The target is a DUF4435 domain-containing protein from Bacteroidales, and the chain used here may be only one domain of it. The partner is a 94-residue helical minibinder. Every structure and every binding effect described here is computed, not measured.

Target sequence: MILFIFEGDEREPRLYRTLERLYFPKVNDNIICSFGNNIYDLYNELKEYEDGGDVVSVMRERLAARGDSTLNGIRSSDNSEIFLFFDYDFQNSHLSLEEINRRVEEMLTLFADETENGKLYINYPMIESIRYTKELPDTDYANYVVSREESKDFKRLARDFSAYNNLDHILFKDGETPTKEKYMKVKDNWQYLKQMNVSKANLLIAGVNTMPLEKSVINQLSIFEKQILLYVKPNRSVAILNSFPIFIYEHMK

Starting design: SRREEHARRIVKLVVRYLQELVATSSDGELRRGVRAMIERLQAGEATDESFERALATVRAAKKRADPAGADTMAIVLLFLRLLQKIVRRVRAER

The starting design lays two of its helices, the first and the fourth, against the target. Helix 1 runs past the target's Thr109, where the binder's Ile10 and Leu13 pack, and its Arg2 and Arg3 form salt bridges with the target's Glu114 and Glu116. Helix 4 begins near the target's Lys47, which pairs with the binder's Asp71 and lies against Ala74 and Ile75. It continues over a greasy patch around the target's Leu46 and Leu110, covered by Leu78, Phe79 and Leu82, and ends with Arg89 at Glu116. The target surface is thus mixed: a small hydrophobic centre, one prominent lysine and a largely acidic rim. This design is the first reference. In each round the replaced residue belongs to the binder, and the residues it meets belong to the target.

## Round 1: Phe79 to Tyr

Phe79 sits midway along helix 4, where its ring packs on the target's Glu106 and Leu110. The replacement keeps the aromatic ring and adds a hydroxyl group.

Predicted affinity is lower, so the reference keeps Phe79. Tyr79 still packs on Glu106 and Leu110 and also reaches Thr109, but the model shows no hydrogen bond for the new hydroxyl. A likely reason is that a polar group is being placed against a partly greasy surface without a partner.

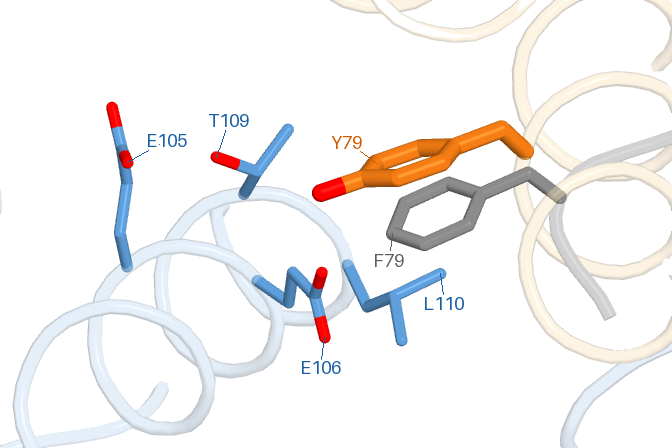
Close-up of Phe79 to Tyr, with the old side chain in gray, the new one in orange and the target's Glu105, Glu106, Thr109 and Leu110 in blue. In every panel, a dashed line is a polar contact in that particular model; some don't hold up in repeat predictions, and the text doesn't count them.

## Round 2: Arg9 to Ser

Arg9 lies on helix 1 and makes only slight contact with the target's Thr109, Ala112 and Leu221. Serine is much shorter and carries no charge.

The replacement is predicted to be harmless, with binding about level with the reference, which stays unchanged. Ser9 retains a faint contact with Thr109 alone. Since the arginine has no salt bridge in this pose, there is probably little for its removal to cost.

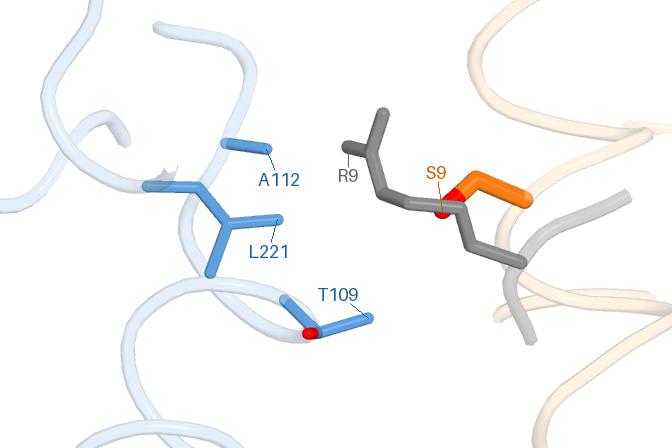
Close-up of Arg9 to Ser, with the target's Thr109, Ala112 and Leu221.

## Round 3: Phe79 to Ile

This round returns to Phe79 and its contacts with the target's Glu106 and Leu110. Isoleucine is also hydrophobic, but smaller and not aromatic.

The replacement is predicted to improve binding, and the design with Ile79 becomes the reference. Ile79 packs on Thr109 and Leu110 and no longer touches Glu106. The whole binder also shifts: His6 now hydrogen-bonds to Asp113 and Ile10 packs on Ala112 and Asp113, while Arg3 loses its hydrogen bond to Thr115 and its salt bridge with Glu116. A compact aliphatic side chain may suit the spot beside Leu110 better than a ring, though the shift makes it hard to separate that local effect from the rest.

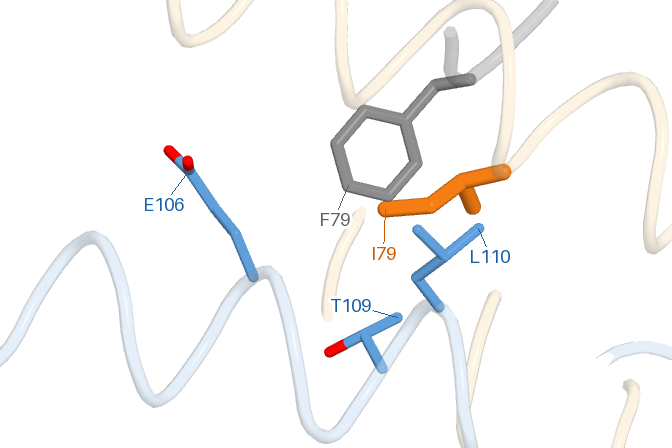
Close-up of Phe79 to Ile, with the target's Glu106, Thr109 and Leu110.

## Round 4: Ile75 to Ser

Ile75, one helical turn before position 79, packs on the target's Tyr43, Leu46, Lys47 and Glu106. Serine is small and polar.

The replacement is predicted to impair binding, and Ile75 remains in the reference. Ser75 hydrogen-bonds to Lys47 and Glu106, and nearby Tyr17 gains a hydrogen bond to Glu106. Asp71 no longer packs on Tyr43 or Lys47, though its backbone now hydrogen-bonds to Lys47. The new polar contacts apparently do not repay the hydrophobic surface given up.

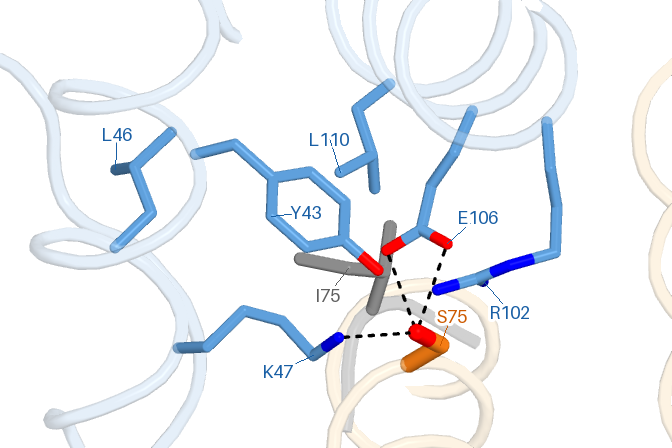
Close-up of Ile75 to Ser, with the target's Tyr43, Leu46, Lys47, Arg102, Glu106 and Leu110.

## Round 5: Arg89 to Thr

Arg89 is near the end of helix 4, where it hydrogen-bonds to the target's Thr115 and forms a salt bridge with Glu116. Threonine is shorter and uncharged.

Predicted affinity is much lower, and the reference keeps its arginine. The model finds no dependable placement for the variant, so there are no new contacts to read. The simplest inference is that losing the positive charge opposite Glu116 is costly.

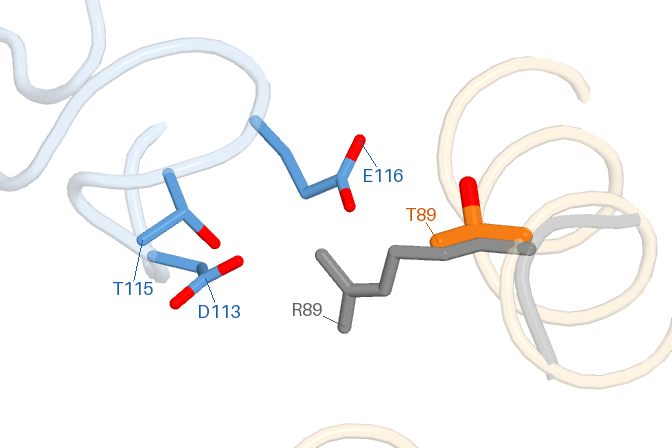
Close-up of Arg89 to Thr, the variant laid onto the earlier design's pose, with the target's Asp113, Thr115 and Glu116.

## Round 6: Arg89 to Gln

The same arginine, with the same contacts to Thr115 and Glu116, is now exchanged for glutamine. This side chain is fairly long and can hydrogen-bond, but it is neutral.

Here too the replacement is predicted to be very harmful, and it is not carried forward. Again the model gives no trustworthy pose. Hydrogen-bonding ability alone does not seem to stand in for a positive charge beside Glu116.

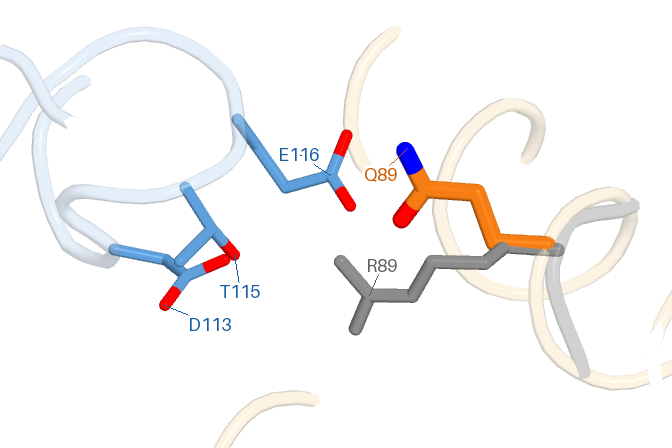
Close-up of Arg89 to Gln, the variant laid onto the earlier design's pose, with the target's Asp113, Thr115 and Glu116.

## Round 7: Leu78 to Met

Leu78 sits on helix 4 over the target's Gly53 and Leu110. Methionine is likewise hydrophobic, but longer and more flexible.

Binding is predicted to be strongly impaired, so Leu78 stays. Yet Met78 packs on Leu46, Gly52 and Leu110, and the shifted binder gains salt bridges from Arg2 to Glu114 and from Arg3 to Glu116. It gives up the packing of Ile10 on Ala112 and Asp113. These contacts do not explain so large a loss.

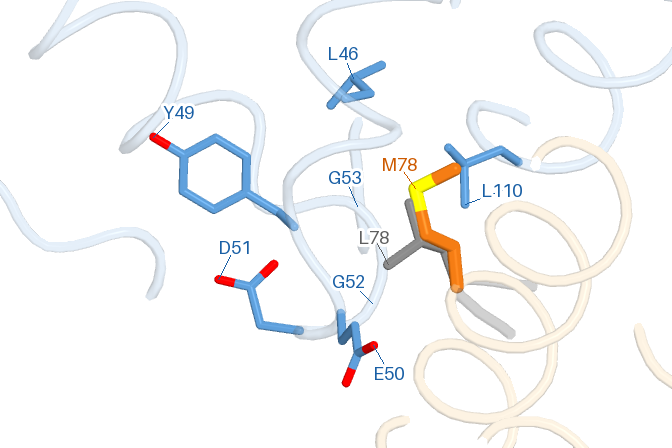
Close-up of Leu78 to Met, with the target's Leu46, Tyr49, Glu50, Asp51, Gly52, Gly53 and Leu110.

## Round 8: Asp71 to Ser

Asp71, near the start of helix 4, packs on the target's Tyr43 and Lys47 and forms salt bridges with Lys47 and Arg103. Serine keeps some polarity but removes the negative charge.

Predicted affinity falls sharply, and the reference retains Asp71. No reliable pose emerges for the variant. With two basic target residues left without their acidic partner, the loss of charge is the probable cause.

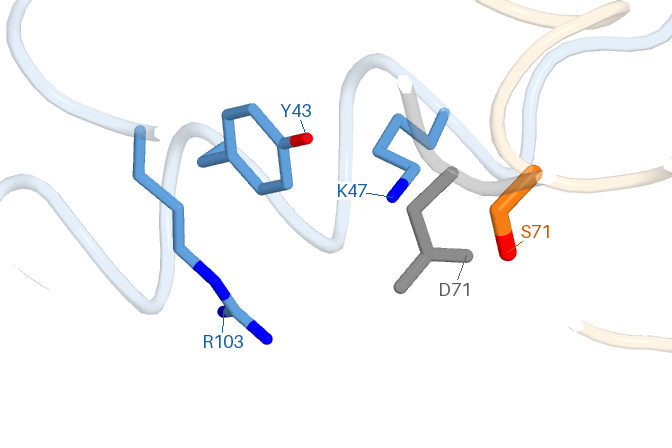
Close-up of Asp71 to Ser, with the target's Tyr43, Lys47 and Arg103.

## Round 9: Ala74 to Val

Ala74 is a small residue on helix 4 that packs on the target's Lys47. Valine is a modest enlargement, still hydrophobic.

The replacement is predicted to be severely harmful, and alanine is kept. The model cannot place the variant with any certainty. There may simply be too little room for a larger side chain here.

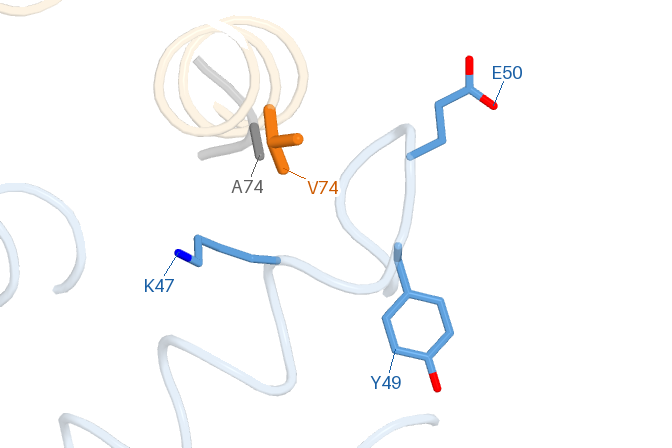
Close-up of Ala74 to Val, with the target's Lys47, Tyr49 and Glu50.

## Round 10: Ala74 to Tyr

Ala74, still resting on Lys47, is next exchanged for tyrosine, a far bigger side chain with an aromatic ring and a hydroxyl.

This too is predicted to impair binding greatly, leaving the reference as it was. The variant's pose is again too uncertain to interpret. The result is consistent with a tight fit around this position, although without a pose that remains a guess.

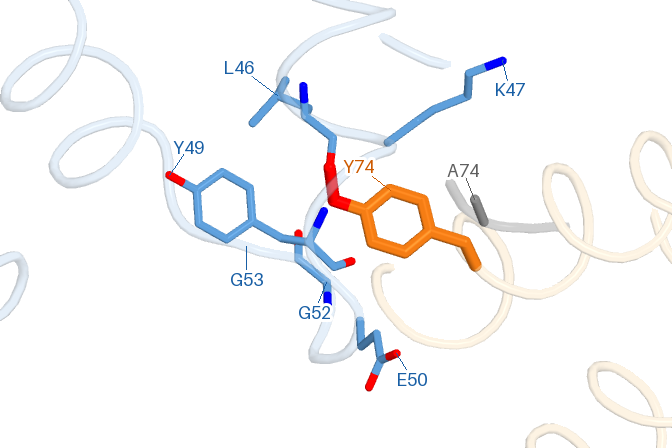
Close-up of Ala74 to Tyr, with the target's Leu46, Lys47, Tyr49, Glu50, Gly52 and Gly53.

## Round 11: Ile79 to Leu

Ile79, carried in the reference since round 3, packs on the target's Thr109 and Leu110. Leucine has the same size and greasiness, with its branch one carbon further out.

Predicted affinity is higher, and the design with Leu79 is the new reference. Leu79 touches the same two residues, so its own contacts do not account for the gain. Elsewhere, Arg9 forms a salt bridge with Asp113, His6 packs on Asp113 and Leu13 on Ala112, while Ile75 loses its contacts with Leu46 and Lys47 and Leu78 its contact with Gly53.

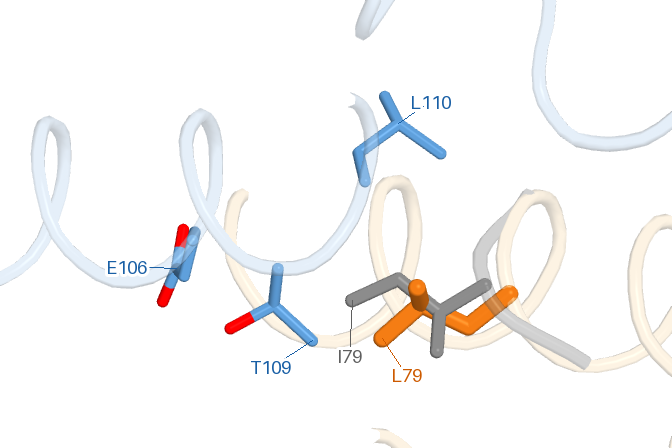
Close-up of Ile79 to Leu, with the target's Glu106, Thr109 and Leu110.

## Round 12: Arg2 to Lys

Arg2, at the start of helix 1, forms salt bridges with the target's Glu81 and Glu114. Lysine preserves the positive charge on a different end group.

The replacement is predicted to make little difference, and Arg2 is retained. Lys2 has no steady contact with the target, and hydrogen bonds to Arg102 from Thr72 and from the backbone of Ala68 also disappear. Salt bridges at this edge of the interface may contribute little overall.

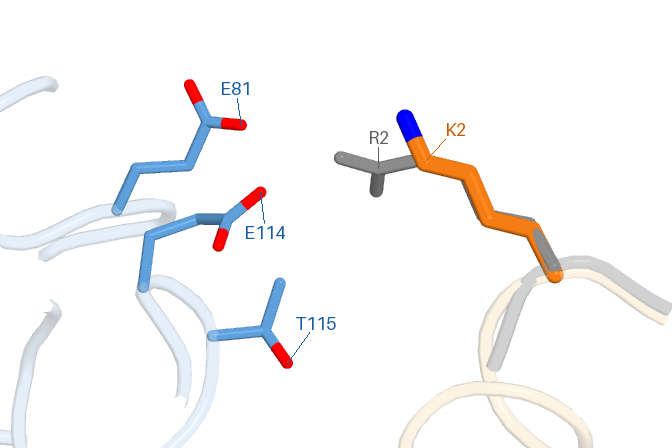
Close-up of Arg2 to Lys, with the target's Glu81, Glu114 and Thr115.

## Round 13: Ile86 to Val

Ile86 lies towards the end of helix 4 and packs on the target's Glu116. Valine is one carbon smaller.

Predicted affinity is essentially unchanged, and the reference keeps isoleucine. Val86 still packs on Glu116, though Leu82 loses touch with Asn117 and the backbone of Ala68 loses its hydrogen bond to Arg102. So small a trim to a side chain with a single contact plausibly matters little.

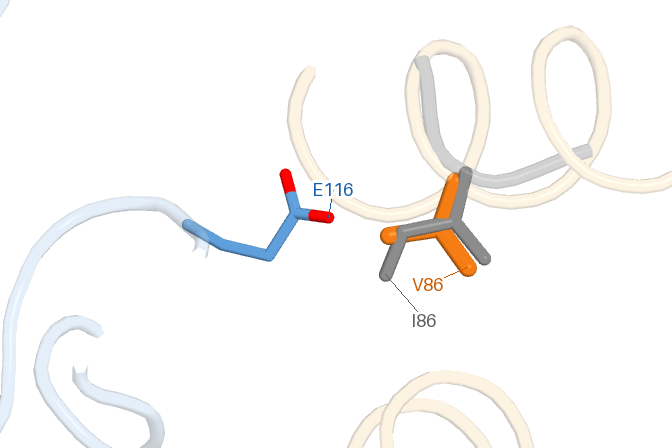
Close-up of Ile86 to Val, with the target's Glu116.

## Round 14: Leu78 to Lys

In the current reference Leu78 packs on the target's Leu46 and Leu110. Lysine is longer and ends in a positive charge.

The replacement is predicted to be highly harmful, so leucine stays. The model settles on no convincing pose. A charged side chain is probably a poor substitute for a greasy one between two target leucines.

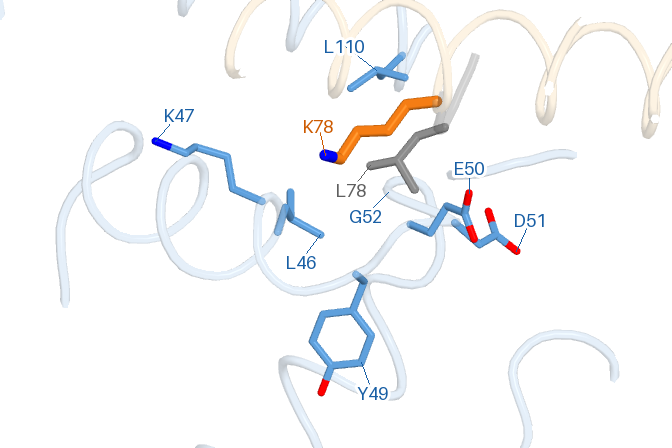
Close-up of Leu78 to Lys, with the target's Leu46, Lys47, Tyr49, Glu50, Asp51, Gly52 and Leu110.

## Round 15: Arg89 to His

Arg89 now holds a salt bridge with the target's Glu116. Histidine is shorter and mostly uncharged at neutral pH.

Binding is predicted to suffer badly, and the arginine is kept. As with threonine and glutamine, the variant has no dependable pose. The shared feature of all three is the loss of a lasting positive charge near Glu116.

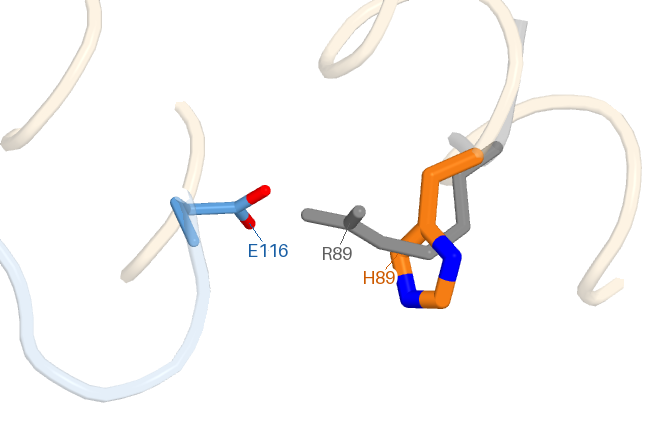
Close-up of Arg89 to His, the variant laid onto the earlier design's pose, with the target's Glu116.

## Round 16: Leu78 to His

Leu78, packed on Leu46 and Leu110, is here exchanged for histidine, a polar ring.

Predicted affinity is lower, and Leu78 remains. His78 hydrogen-bonds to the backbone of Leu46, Glu50 and Gly53 and packs on Gly53 and Leu110, but its packing on Leu46 is gone. The hydrogen bonds do not seem to offset the poorer hydrophobic match.

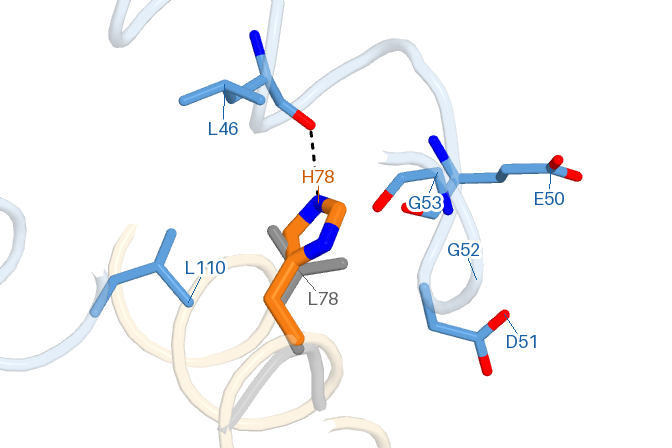
Close-up of Leu78 to His, with the target's Leu46, Glu50, Asp51, Gly52, Gly53 and Leu110.

## The final design

The best design overall is the reference from round 11. It differs from the start only at position 79, where phenylalanine has given way first to isoleucine and then to leucine, and its predicted affinity is much higher than that of the starting design.

Final design: SRREEHARRIVKLVVRYLQELVATSSDGELRRGVRAMIERLQAGEATDESFERALATVRAAKKRADPAGADTMAIVLLLLRLLQKIVRRVRAER

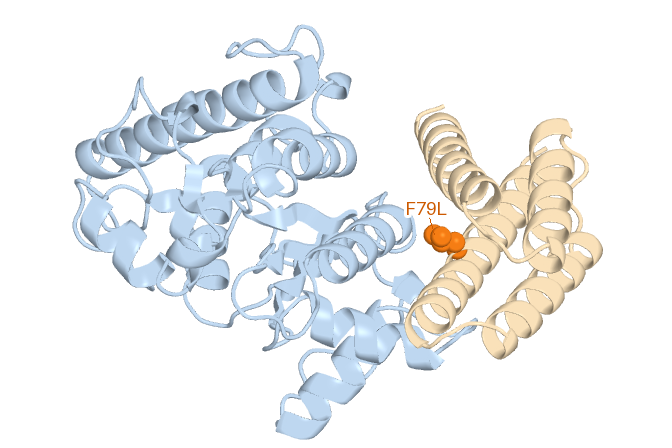
The whole final complex, with the target in pale blue, the binder in pale orange and the side chain that differs from the start as orange spheres.

## What this target wants from a binder

The predictions favor a hydrophobic centre on helix 4. At position 79, beside the target's Thr109 and Leu110, leucine ranks above isoleucine, isoleucine above phenylalanine, and phenylalanine above tyrosine, which points to a compact aliphatic side chain over an aromatic one. Position 78, over Leu46 and Leu110, favors leucine itself: lysine and histidine bring unsuitable polarity, and even methionine is predicted to be poor, for reasons the contacts leave open. Position 75 favors isoleucine over serine.

Around that centre, charge should complement the target. Position 89 calls for arginine facing Glu116, since none of the three replacements tried there is tolerated in the predictions. Position 71 calls for an acid facing Lys47 and Arg103, though serine is the only alternative tested. Position 74, against Lys47, favors alanine, and larger side chains are best avoided.

Other positions look more forgiving. Lysine at position 2 and valine at position 86 are predicted to be harmless, as is serine at position 9, although that was tested before Arg9 gained its salt bridge with Asp113. The final model also pairs the binder's Arg59 and Lys62 with the acidic loop at Asp51 and Glu50, a sensible match of charge that no round tests.